A binder for RraB, a bacterial inhibitor of ribonuclease E, faces a mixed chemical problem. The site is a stretch of β-sheet where aromatic and aliphatic side chains lie among several acids and a lysine, so covering the greasy parts means accommodating charges close by. All structures and binding outcomes here are computed, and none has experimental support.

Target sequence: MTQTLNRLRKLQITDDEELKLEYFFYTNTQNKAAQLAAEMEKLHYTVKHGVSAGDKNLFIVTGWTTRMKMSDEIVRKWTNKMCETGYIFDCEFDGWETNPDQDDSE

Starting nanobody: EVQLVESGGGLVQAGGSLRLSCAASGSTFSVIRSRWYRQAPGKQRELVASIGFDGSTNYVDSVKGRFTISRDNAENTLYLQMNSLKPEDTAVYYCWDRYIGPGRQSYWGQGTQVTVSS

Computed backbone of the complex, before any changes:
């Protein structure tokens, strides 16, 4: 379980709360990152991809999901889906973050 | 490991300005995202501003047009320029960095107090 989920429970975020999650992947080529980004767009997630500022051989795919309930089951299933999708496109899922007080800033 | 240290907080009159800094020491690994949060007494910690690896920014509505987040990657320093301060901006401000790559994690600063008097 990531630190972010534990922090949500400390902040009294209930299972019923719907939040967007910020996801992170990394990979070693621009082409792999672009292919994963296209898959994230099919899910209606926002997505950006590009080279890391700290490592020019590290490519990043990141963005925000649609809103989902913050139950342990839903987040765990989503995380498994993200890991599986990353495996398919040879991109490492690097976890997720969120903010309990969200605005829909696009 | 990485340590984040905020500075620039203090007491200021309403309408005034402050510039917060958050210096990262230790590692210079890839920062994927930086944020400023704040927590007023008796309230939950809330996001104030975020900046991504591509320089894109987001702000909570209550600070849009008044606060500007920026990052100097060469100095490993995150900034929050706070203009037109209001008493409701009074809070402890925390910086937060997320690093990407194997064994990387996120880090919090210890916070700096901002107090806006009317």
């Amino acid at each position: 379980m990531t630190q972010t989920l534990n922090r949500l429970r400390k902040l009294q975020i209930t299972d019923d709360e719907e939040l967007k999650l910020e996801y992170f992947f990394y990979t070693n080529t621009q082409n792999k990152a672009a292919q994963l980004a296209a898959e994230m767009e099919k899910l209606h997630y926002t997505v950006k991809h590009g080279v890391s500022a700290g490592d020019k051989n590290l490519f990043i795919v990141t963005g925000w999901t649609t809103r989902m309930k913050m139950s342990d089951e839903i987040v765990r299933k989503w995380t498994n889906k993200m890991c599986e999708t990353g495996y398919i496109f040879d991109c490492e899922f690097d976890g997720w973050e969120t903010n309990p007080d969200q605005d829909d800033s696009e | 490991e990485v340590q984040l240290v905020e500075s620039g907080g203090g007491l200021v009159q309403a309408g005034g300005s402050l510039r917060l800094s958050c210096a990262a020491s230790g590692s210079t690994f890839s920062v994927i995202r930086s944020r400023w949060y704040r927590q007023a007494p008796g309230k939950q910690r809330e996001l104030v501003a975020s900046i991504g690896f591509d320089g894109s920014t987001n702000y909570v509505d209550s600070v849009k047009g008044r606060f500007t987040i920026s990052r100097d990657n060469a100095e490993n320093t995150l900034y929050l320029q706070m203009n037109s301060l209001k008493p409701e901006d009074t809070a402890v401000y925390y910086c937060w960095d997320r690093y990407i790559g194997p064994g990387r994690q996120s880090y919090w600063g210890q916070g700096t107090q901002v107090t806006v008097s009317s």

Residues are numbered sequentially along each chain, not by an antibody scheme. Each variant is made from the parent sequence, the best design up to that point, and compared with it.

## Variant 1: positions 29 and 52

Q: Binder Phe29 in CDR1 and Gly52 in CDR2 make no steady target contact. What follows from Phe29 to Asn with Gly52 to Asp?

A: Predicted affinity rises, and both edits enter the parent sequence. Asp52 forms a salt bridge with target Lys48, while Asn29 only grazes target Gly54 and Asp55. The pose shifts, and binder Arg35 loses its bridge to target Glu22. The new charge pair is a plausible cause of the gain, though it is not tested alone.

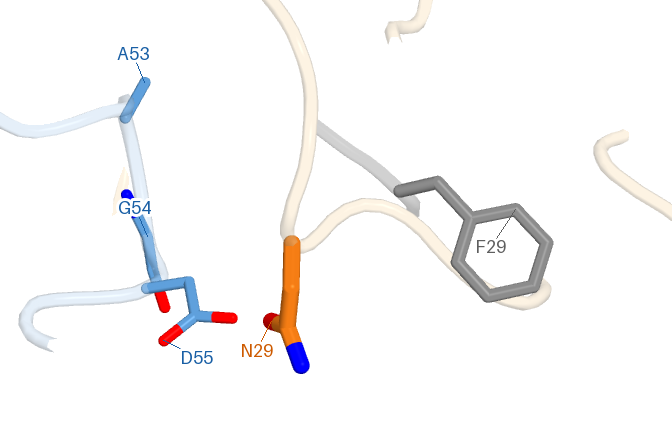
Phe29 to Asn near target Ala53, Gly54 and Asp55, with the old side chain gray, the new one orange and target residues blue. Each close-up shows one of several predicted models, with close polar atoms joined by dashes; only those that persist from model to model count as bonds in the text.

## Variant 2: positions 29 and 100

Q: Binder Asn29 brushes the target, while Ile100 in CDR3 rests against target Tyr26, Ile60 and Asp94. How does Asn29 to Pro with Ile100 to Leu fare?

A: It is predicted to bind worse and is dropped. Leu100 keeps those partners and adds target Leu58, but Pro29 has no steady contact and binder Arg104 leaves target Asp94. Either edit might disturb its loop.

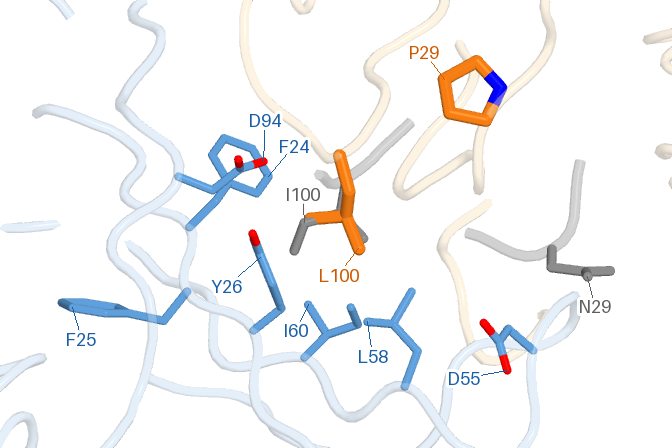
Ile100 to Leu and Asn29 to Pro, with target residues including Tyr26, Asp55, Leu58, Ile60 and Asp94.

## Variant 3: positions 52 and 98

Q: Binder Asp52 pairs with target Lys48, and Arg98 in CDR3 with target Glu97. What do Asp52 to Gly and Arg98 to Ser do?

A: Predicted affinity falls, so the parent sequence stays. Neither new residue holds a target contact. Losing two salt bridges probably explains the decline, with the share of each unknown.

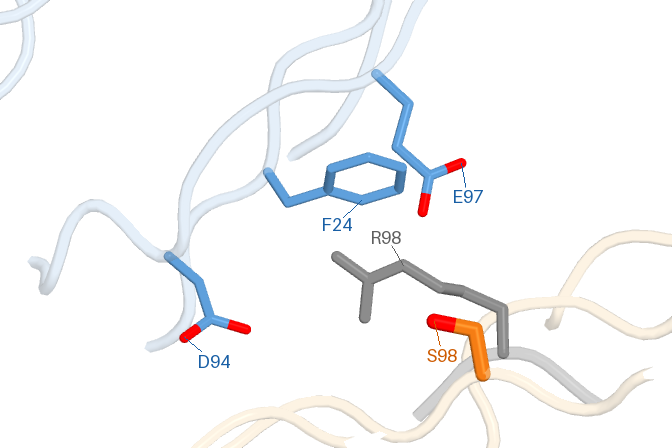
Arg98 to Ser near target Phe24, Asp94 and Glu97.

## Variant 4: position 105

Q: Binder Gln105 in CDR3 has no steady partner on the target. What happens with Gln105 to Lys?

A: Predicted affinity is higher, and the edit is kept. Lys105 bridges to target Asp94 as binder Arg104 lets go of it, and binder Arg98 settles against target Phe24. A positive charge here appears well placed for the acidic patch.

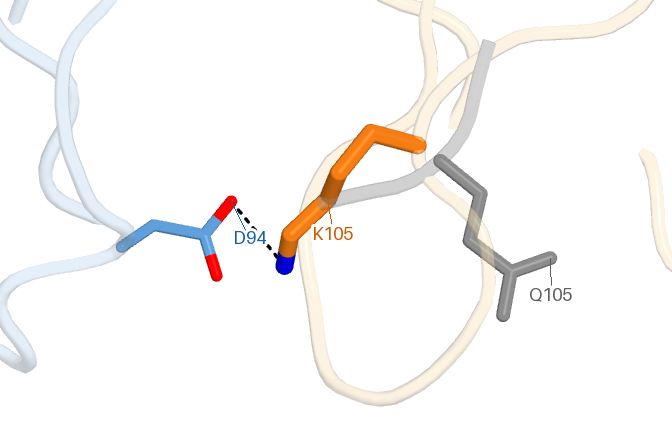
Gln105 to Lys beside target Asp94.

## Variant 5: positions 53 and 101

Q: Binder Phe53 in CDR2 covers target Lys48, His49, Gly50, Ile60 and Thr62, and the backbone of binder Gly101 hydrogen-bonds to target Asp94. What of Phe53 to Trp with Gly101 to Ser?

A: This variant is expected to be a weaker binder and is set aside. Trp53 trades target Thr62 for Val51, and Ser101 lacks the hydrogen bond. The larger ring may fit less well, or CDR3 may need glycine's flexibility.

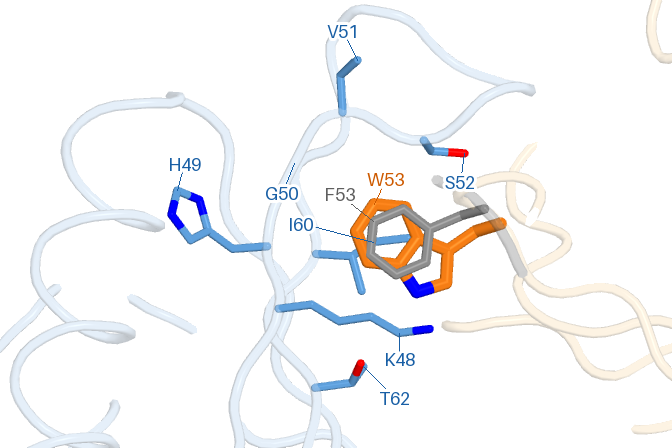
Phe53 to Trp near target Lys48, His49, Gly50, Val51, Ile60 and Thr62.

## Variant 6: position 58

Q: Binder Asn58 in CDR2 makes no lasting target contact. Does Asn58 to Asp matter?

A: Predicted affinity is about the same, and the parent sequence stands. Asp58 also finds no partner, which probably leaves its charge with little to do.

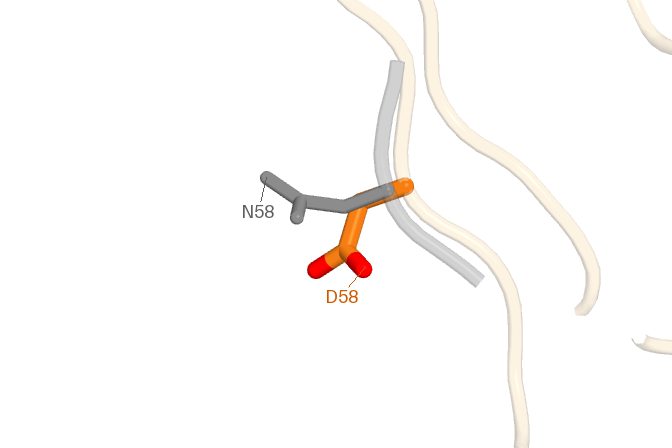
Asn58 to Asp, with no target residue near enough to draw.

## Variant 7: position 29

Q: In the present parent sequence, binder Asn29 shares a backbone hydrogen bond with target Asp55. What does Asn29 to Ser change?

A: Predicted binding is essentially unchanged, so the edit is not adopted. Ser29 touches target Gly54 and bonds to its backbone instead, apparently an even exchange.

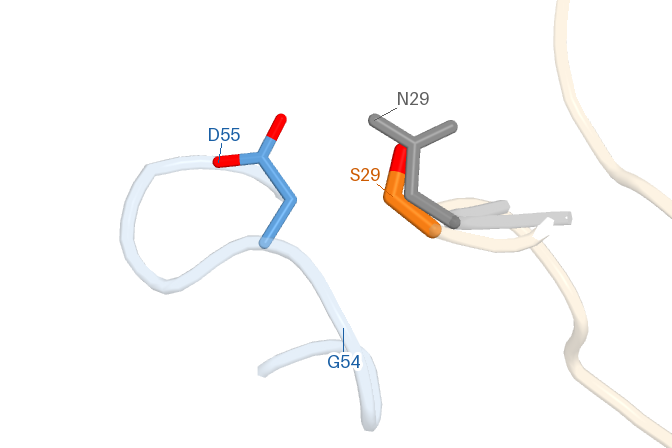
Asn29 to Ser beside target Gly54 and Asp55.

## Variant 8: positions 54 and 98

Q: Binder Asp54 in CDR2 pairs with target Lys48, while Arg98 lies on target Phe24 and bridges to Asp94 and Glu97. What comes of Asp54 to Asn with Arg98 to Lys?

A: Predicted affinity is far lower, and both edits are discarded. In a shifted pose, neutral Asn54 loses the salt bridge and binder Ser56 loses its bond to Lys48. Lys98 keeps Phe24 and Glu97 but misses Asp94, perhaps because one amine cannot span two acids as arginine's broad tip does.

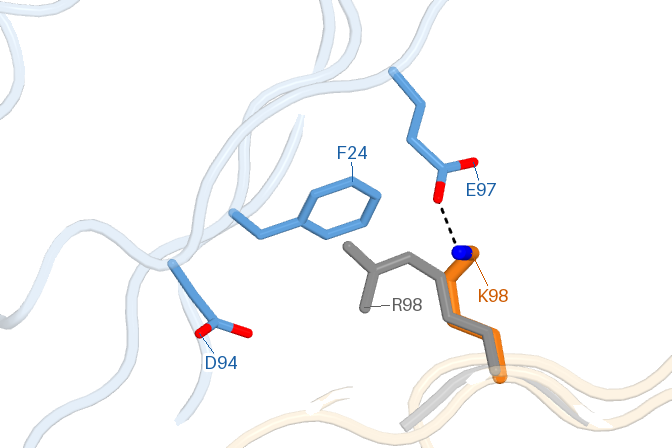
Arg98 to Lys near target Phe24, Asp94 and Glu97.

## Variant 9: positions 29 and 33

Q: Binder Asn29 bonds to the backbone of target Asp55, and Arg33 in CDR1 pairs with target Glu22. How do Asn29 to Phe and Arg33 to Ile fare together?

A: The variant is predicted to bind better and becomes the parent sequence. Phe29 has no steady contact, but Ile33 lies against target Phe24. The pose shifts: binder Arg35 regains Glu22, and framework Gln44 and Arg45 reach target Asp101. The gain may come from adding hydrophobic contact while Glu22 still has a partner.

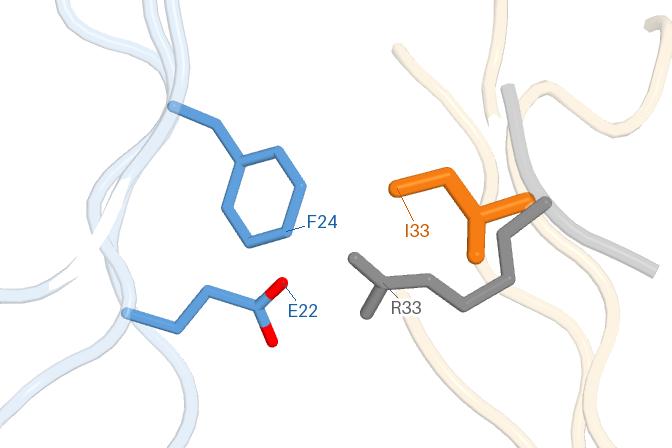
Arg33 to Ile near target Glu22 and Phe24.

## Variant 10: positions 33 and 106

Q: Binder Ile33 touches target Phe24, and Ser106 in CDR3 hydrogen-bonds to target Glu97. What about Ile33 to Tyr with Ser106 to Thr?

A: Predicted affinity falls sharply, and neither edit is kept. Tyr33 still meets Phe24, but Thr106 only skims Glu97, and the framework contacts with target Asp101 vanish as the pose moves. Extra bulk at either position could be responsible.

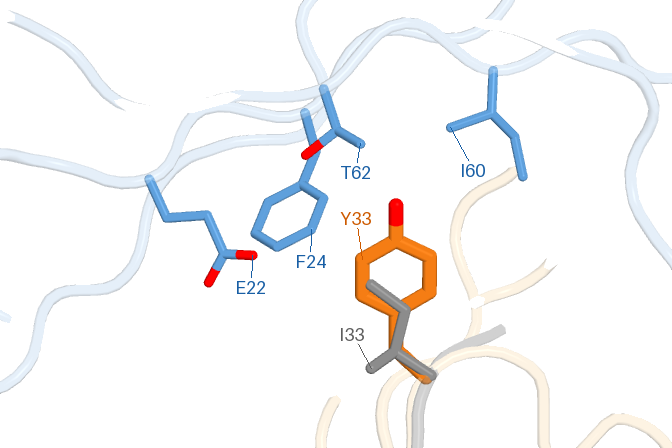
Ile33 to Tyr near target Glu22, Phe24, Ile60 and Thr62.

## Variant 11: positions 54 and 106

Q: Binder Asp54 bridges to target Lys48, and Ser106 bonds to target Glu97. What is the effect of Asp54 to Trp with Ser106 to Gly?

A: The variant is predicted to bind far worse and is dropped. No reliable pose emerges, so new contacts are unknown. Removing two polar anchors at once is a possible explanation.

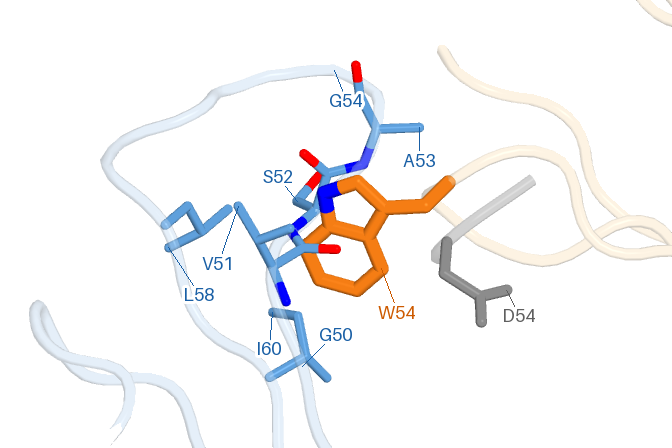
Asp54 to Trp, overlaid on the parent's pose, near target Gly50 through Gly54, Leu58 and Ile60.

## Variant 12: position 53

Q: Binder Phe53 now spreads over target Lys48 through Val51, Ile60 and Thr62. What does Phe53 to Gln do?

A: Predicted affinity is much lower, so phenylalanine stays. Gln53 hydrogen-bonds to the backbone of target Val51 and Ala53 and touches Ser52, but the ring's broad packing is gone, as is binder Asp54's salt bridge. Polar bonds seem a poor substitute for covering this surface.

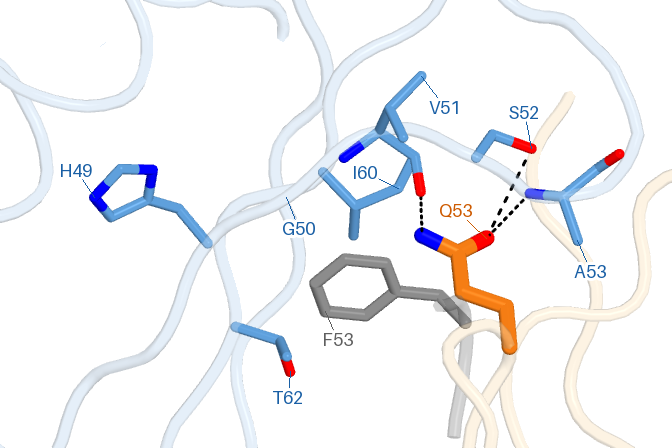
Phe53 to Gln near target His49 through Ala53, Ile60 and Thr62.

## Variant 13: positions 53 and 105

Q: Binder Phe53 covers the patch around target Gly50, and Lys105 pairs with target Asp94. What follows from Phe53 to Lys with Lys105 to Glu?

A: This is expected to be a far weaker binder and is not carried forward. It cannot be placed with confidence. In the parent's pose, Lys53 would approach target Lys48 and Glu105 would face Asp94, so repulsion at either site is plausible.

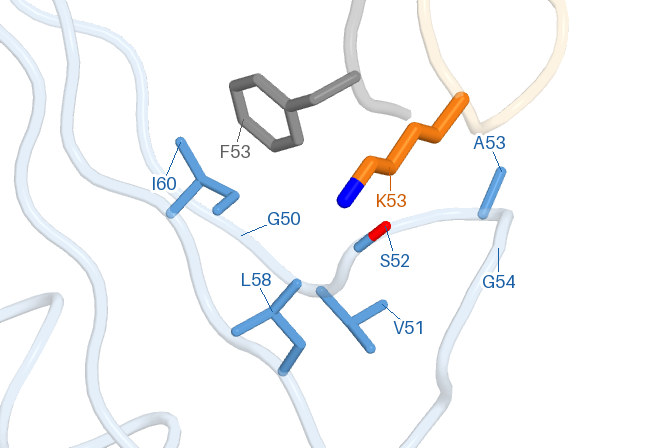
Phe53 to Lys, overlaid on the parent's pose, near target Gly50 through Gly54, Leu58 and Ile60.

## Variant 14: position 98

Q: Binder Arg98 lies on target Phe24 and pairs with both Asp94 and Glu97. How does Arg98 to Leu fare?

A: Predicted affinity drops steeply, and arginine is retained. The variant has no dependable pose. Leucine can pack but cannot pair with acids, so this single edit suggests that hydrophobic contact is not enough here.

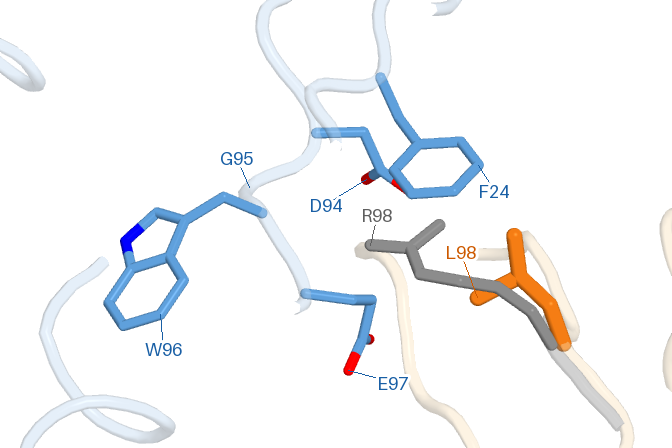
Arg98 to Leu, overlaid on the parent's pose, near target Phe24 and Asp94 through Glu97.

## Variant 15: positions 53 and 106

Q: Binder Phe53 sits over target Gly50 and its neighbors, and Ser106 bonds to target Glu97. What happens with Phe53 to Val and Ser106 to His?

A: Predicted affinity is far lower, leaving the parent sequence in place. Val53 keeps most of the ring's partners and His106 still bonds to Glu97, so these contacts explain little. The shifted pose may matter more: binder Asp54 loses target Lys48, and binder Trp96 leaves Glu97.

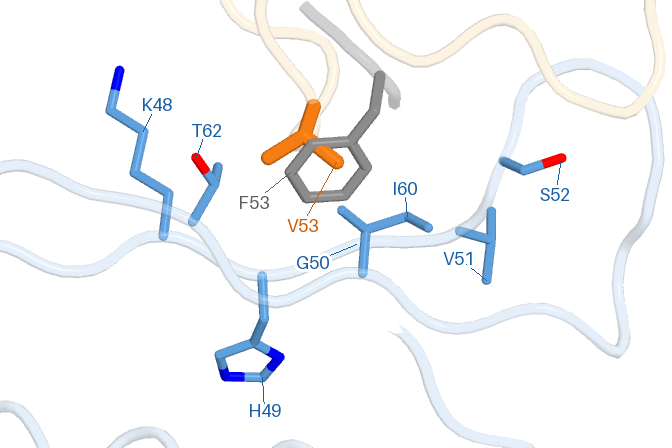
Phe53 to Val near target Lys48 through Ser52, Ile60 and Thr62.

## Variant 16: position 56

Q: Binder Ser56 in CDR2 hydrogen-bonds to target Lys48. What does Ser56 to Arg bring?

A: It is predicted to bind much worse and is discarded, with no trustworthy pose to inspect. A long cation would probably crowd and repel Lys48.

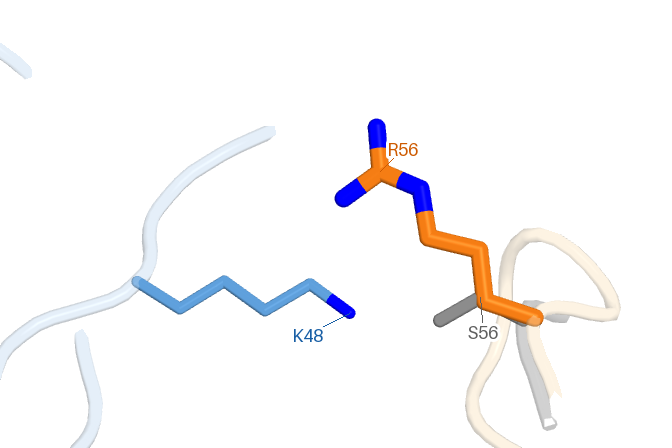
Ser56 to Arg, overlaid on the parent's pose, beside target Lys48.

## Variant 17: positions 99 and 105

Q: In CDR3, binder Tyr99 grazes target Asp94 and Lys105 bridges to it. What results from Tyr99 to Lys with Lys105 to Tyr?

A: Predicted affinity falls, and the pair is dropped. Tyr105 touches Asp94 without a salt bridge, and Lys99 hardly reaches it. The charge seems useful only where it can meet the acid.

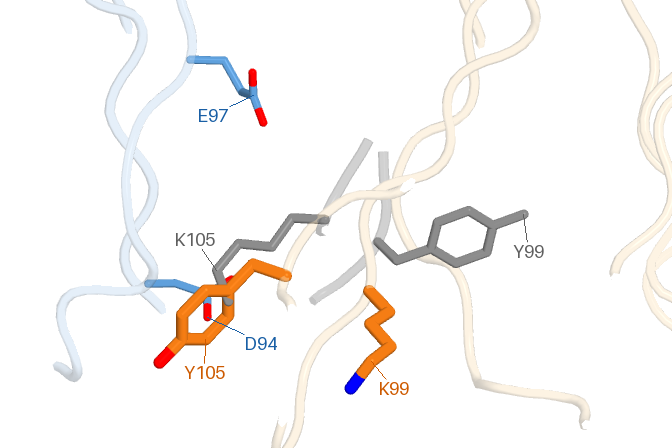
Lys105 to Tyr and Tyr99 to Lys near target Asp94 and Glu97.

## Variant 18: position 35

Q: Binder Arg35 in CDR1 forms a salt bridge with target Glu22. What does Arg35 to Gly do?

A: The variant is expected to be a much weaker binder, so Arg35 stays. Gly35 contacts nothing steadily and the pose moves, parting binder Ile33 from target Phe24 and the framework from target Asp101. With Arg33 already replaced, Arg35 probably anchors this side of the interface.

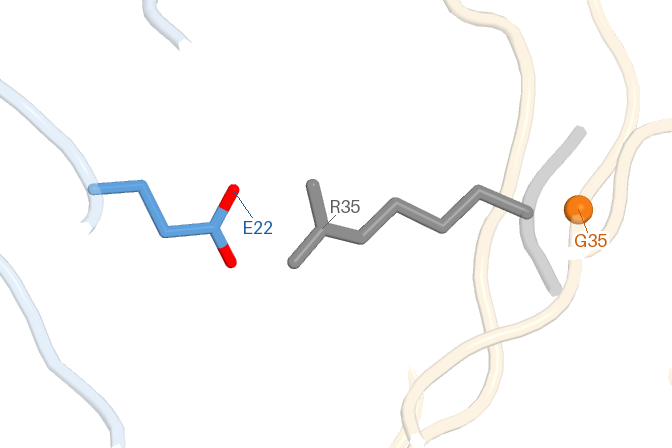
Arg35 to Gly beside target Glu22.

## What the target wants

The best design is variant 9, which differs from the start by Arg33 to Ile, Gly52 to Asp and Gln105 to Lys. Its predicted affinity is far higher than the start's, and its interface is modelled with confidence.

Final nanobody: EVQLVESGGGLVQAGGSLRLSCAASGSTFSVIISRWYRQAPGKQRELVASIDFDGSTNYVDSVKGRFTISRDNAENTLYLQMNSLKPEDTAVYYCWDRYIGPGRKSYWGQGTQVTVSS

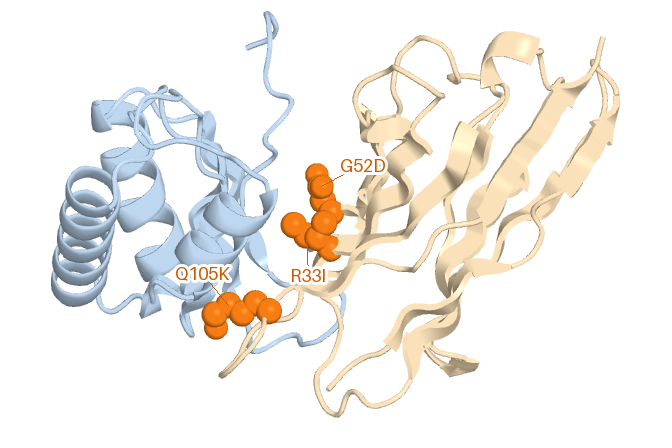
The final complex, with the target pale blue, the binder pale orange and side chains that differ from the start as orange spheres.

The predictions favor hydrophobic packing flanked by matched charges. Target Lys48 suits the binder's acidic Asp52 and Asp54 and small, polar Ser56. The target's acids suit binder Arg35 at Glu22, Arg98 between Asp94 and Glu97, Lys105 at Asp94 and Ser106 at Glu97. Between these regions, binder Phe53 covers the patch around target Gly50, binder Ile32 and Ile33 meet target Phe24, and binder Ile100 rests on target Tyr26 and Ile60. Support is most direct for binder positions 35, 53, 56, 98 and 105, each tested by a single edit, while positions 29 and 58 appear more tolerant.

The predictions argue against placing a cation beside target Lys48, removing the positive charges that face the acids, or replacing binder Phe53 with a polar residue. Added bulk at binder positions 33, 53, 54 and 106 also accompanies lower predicted affinity, though only in paired edits.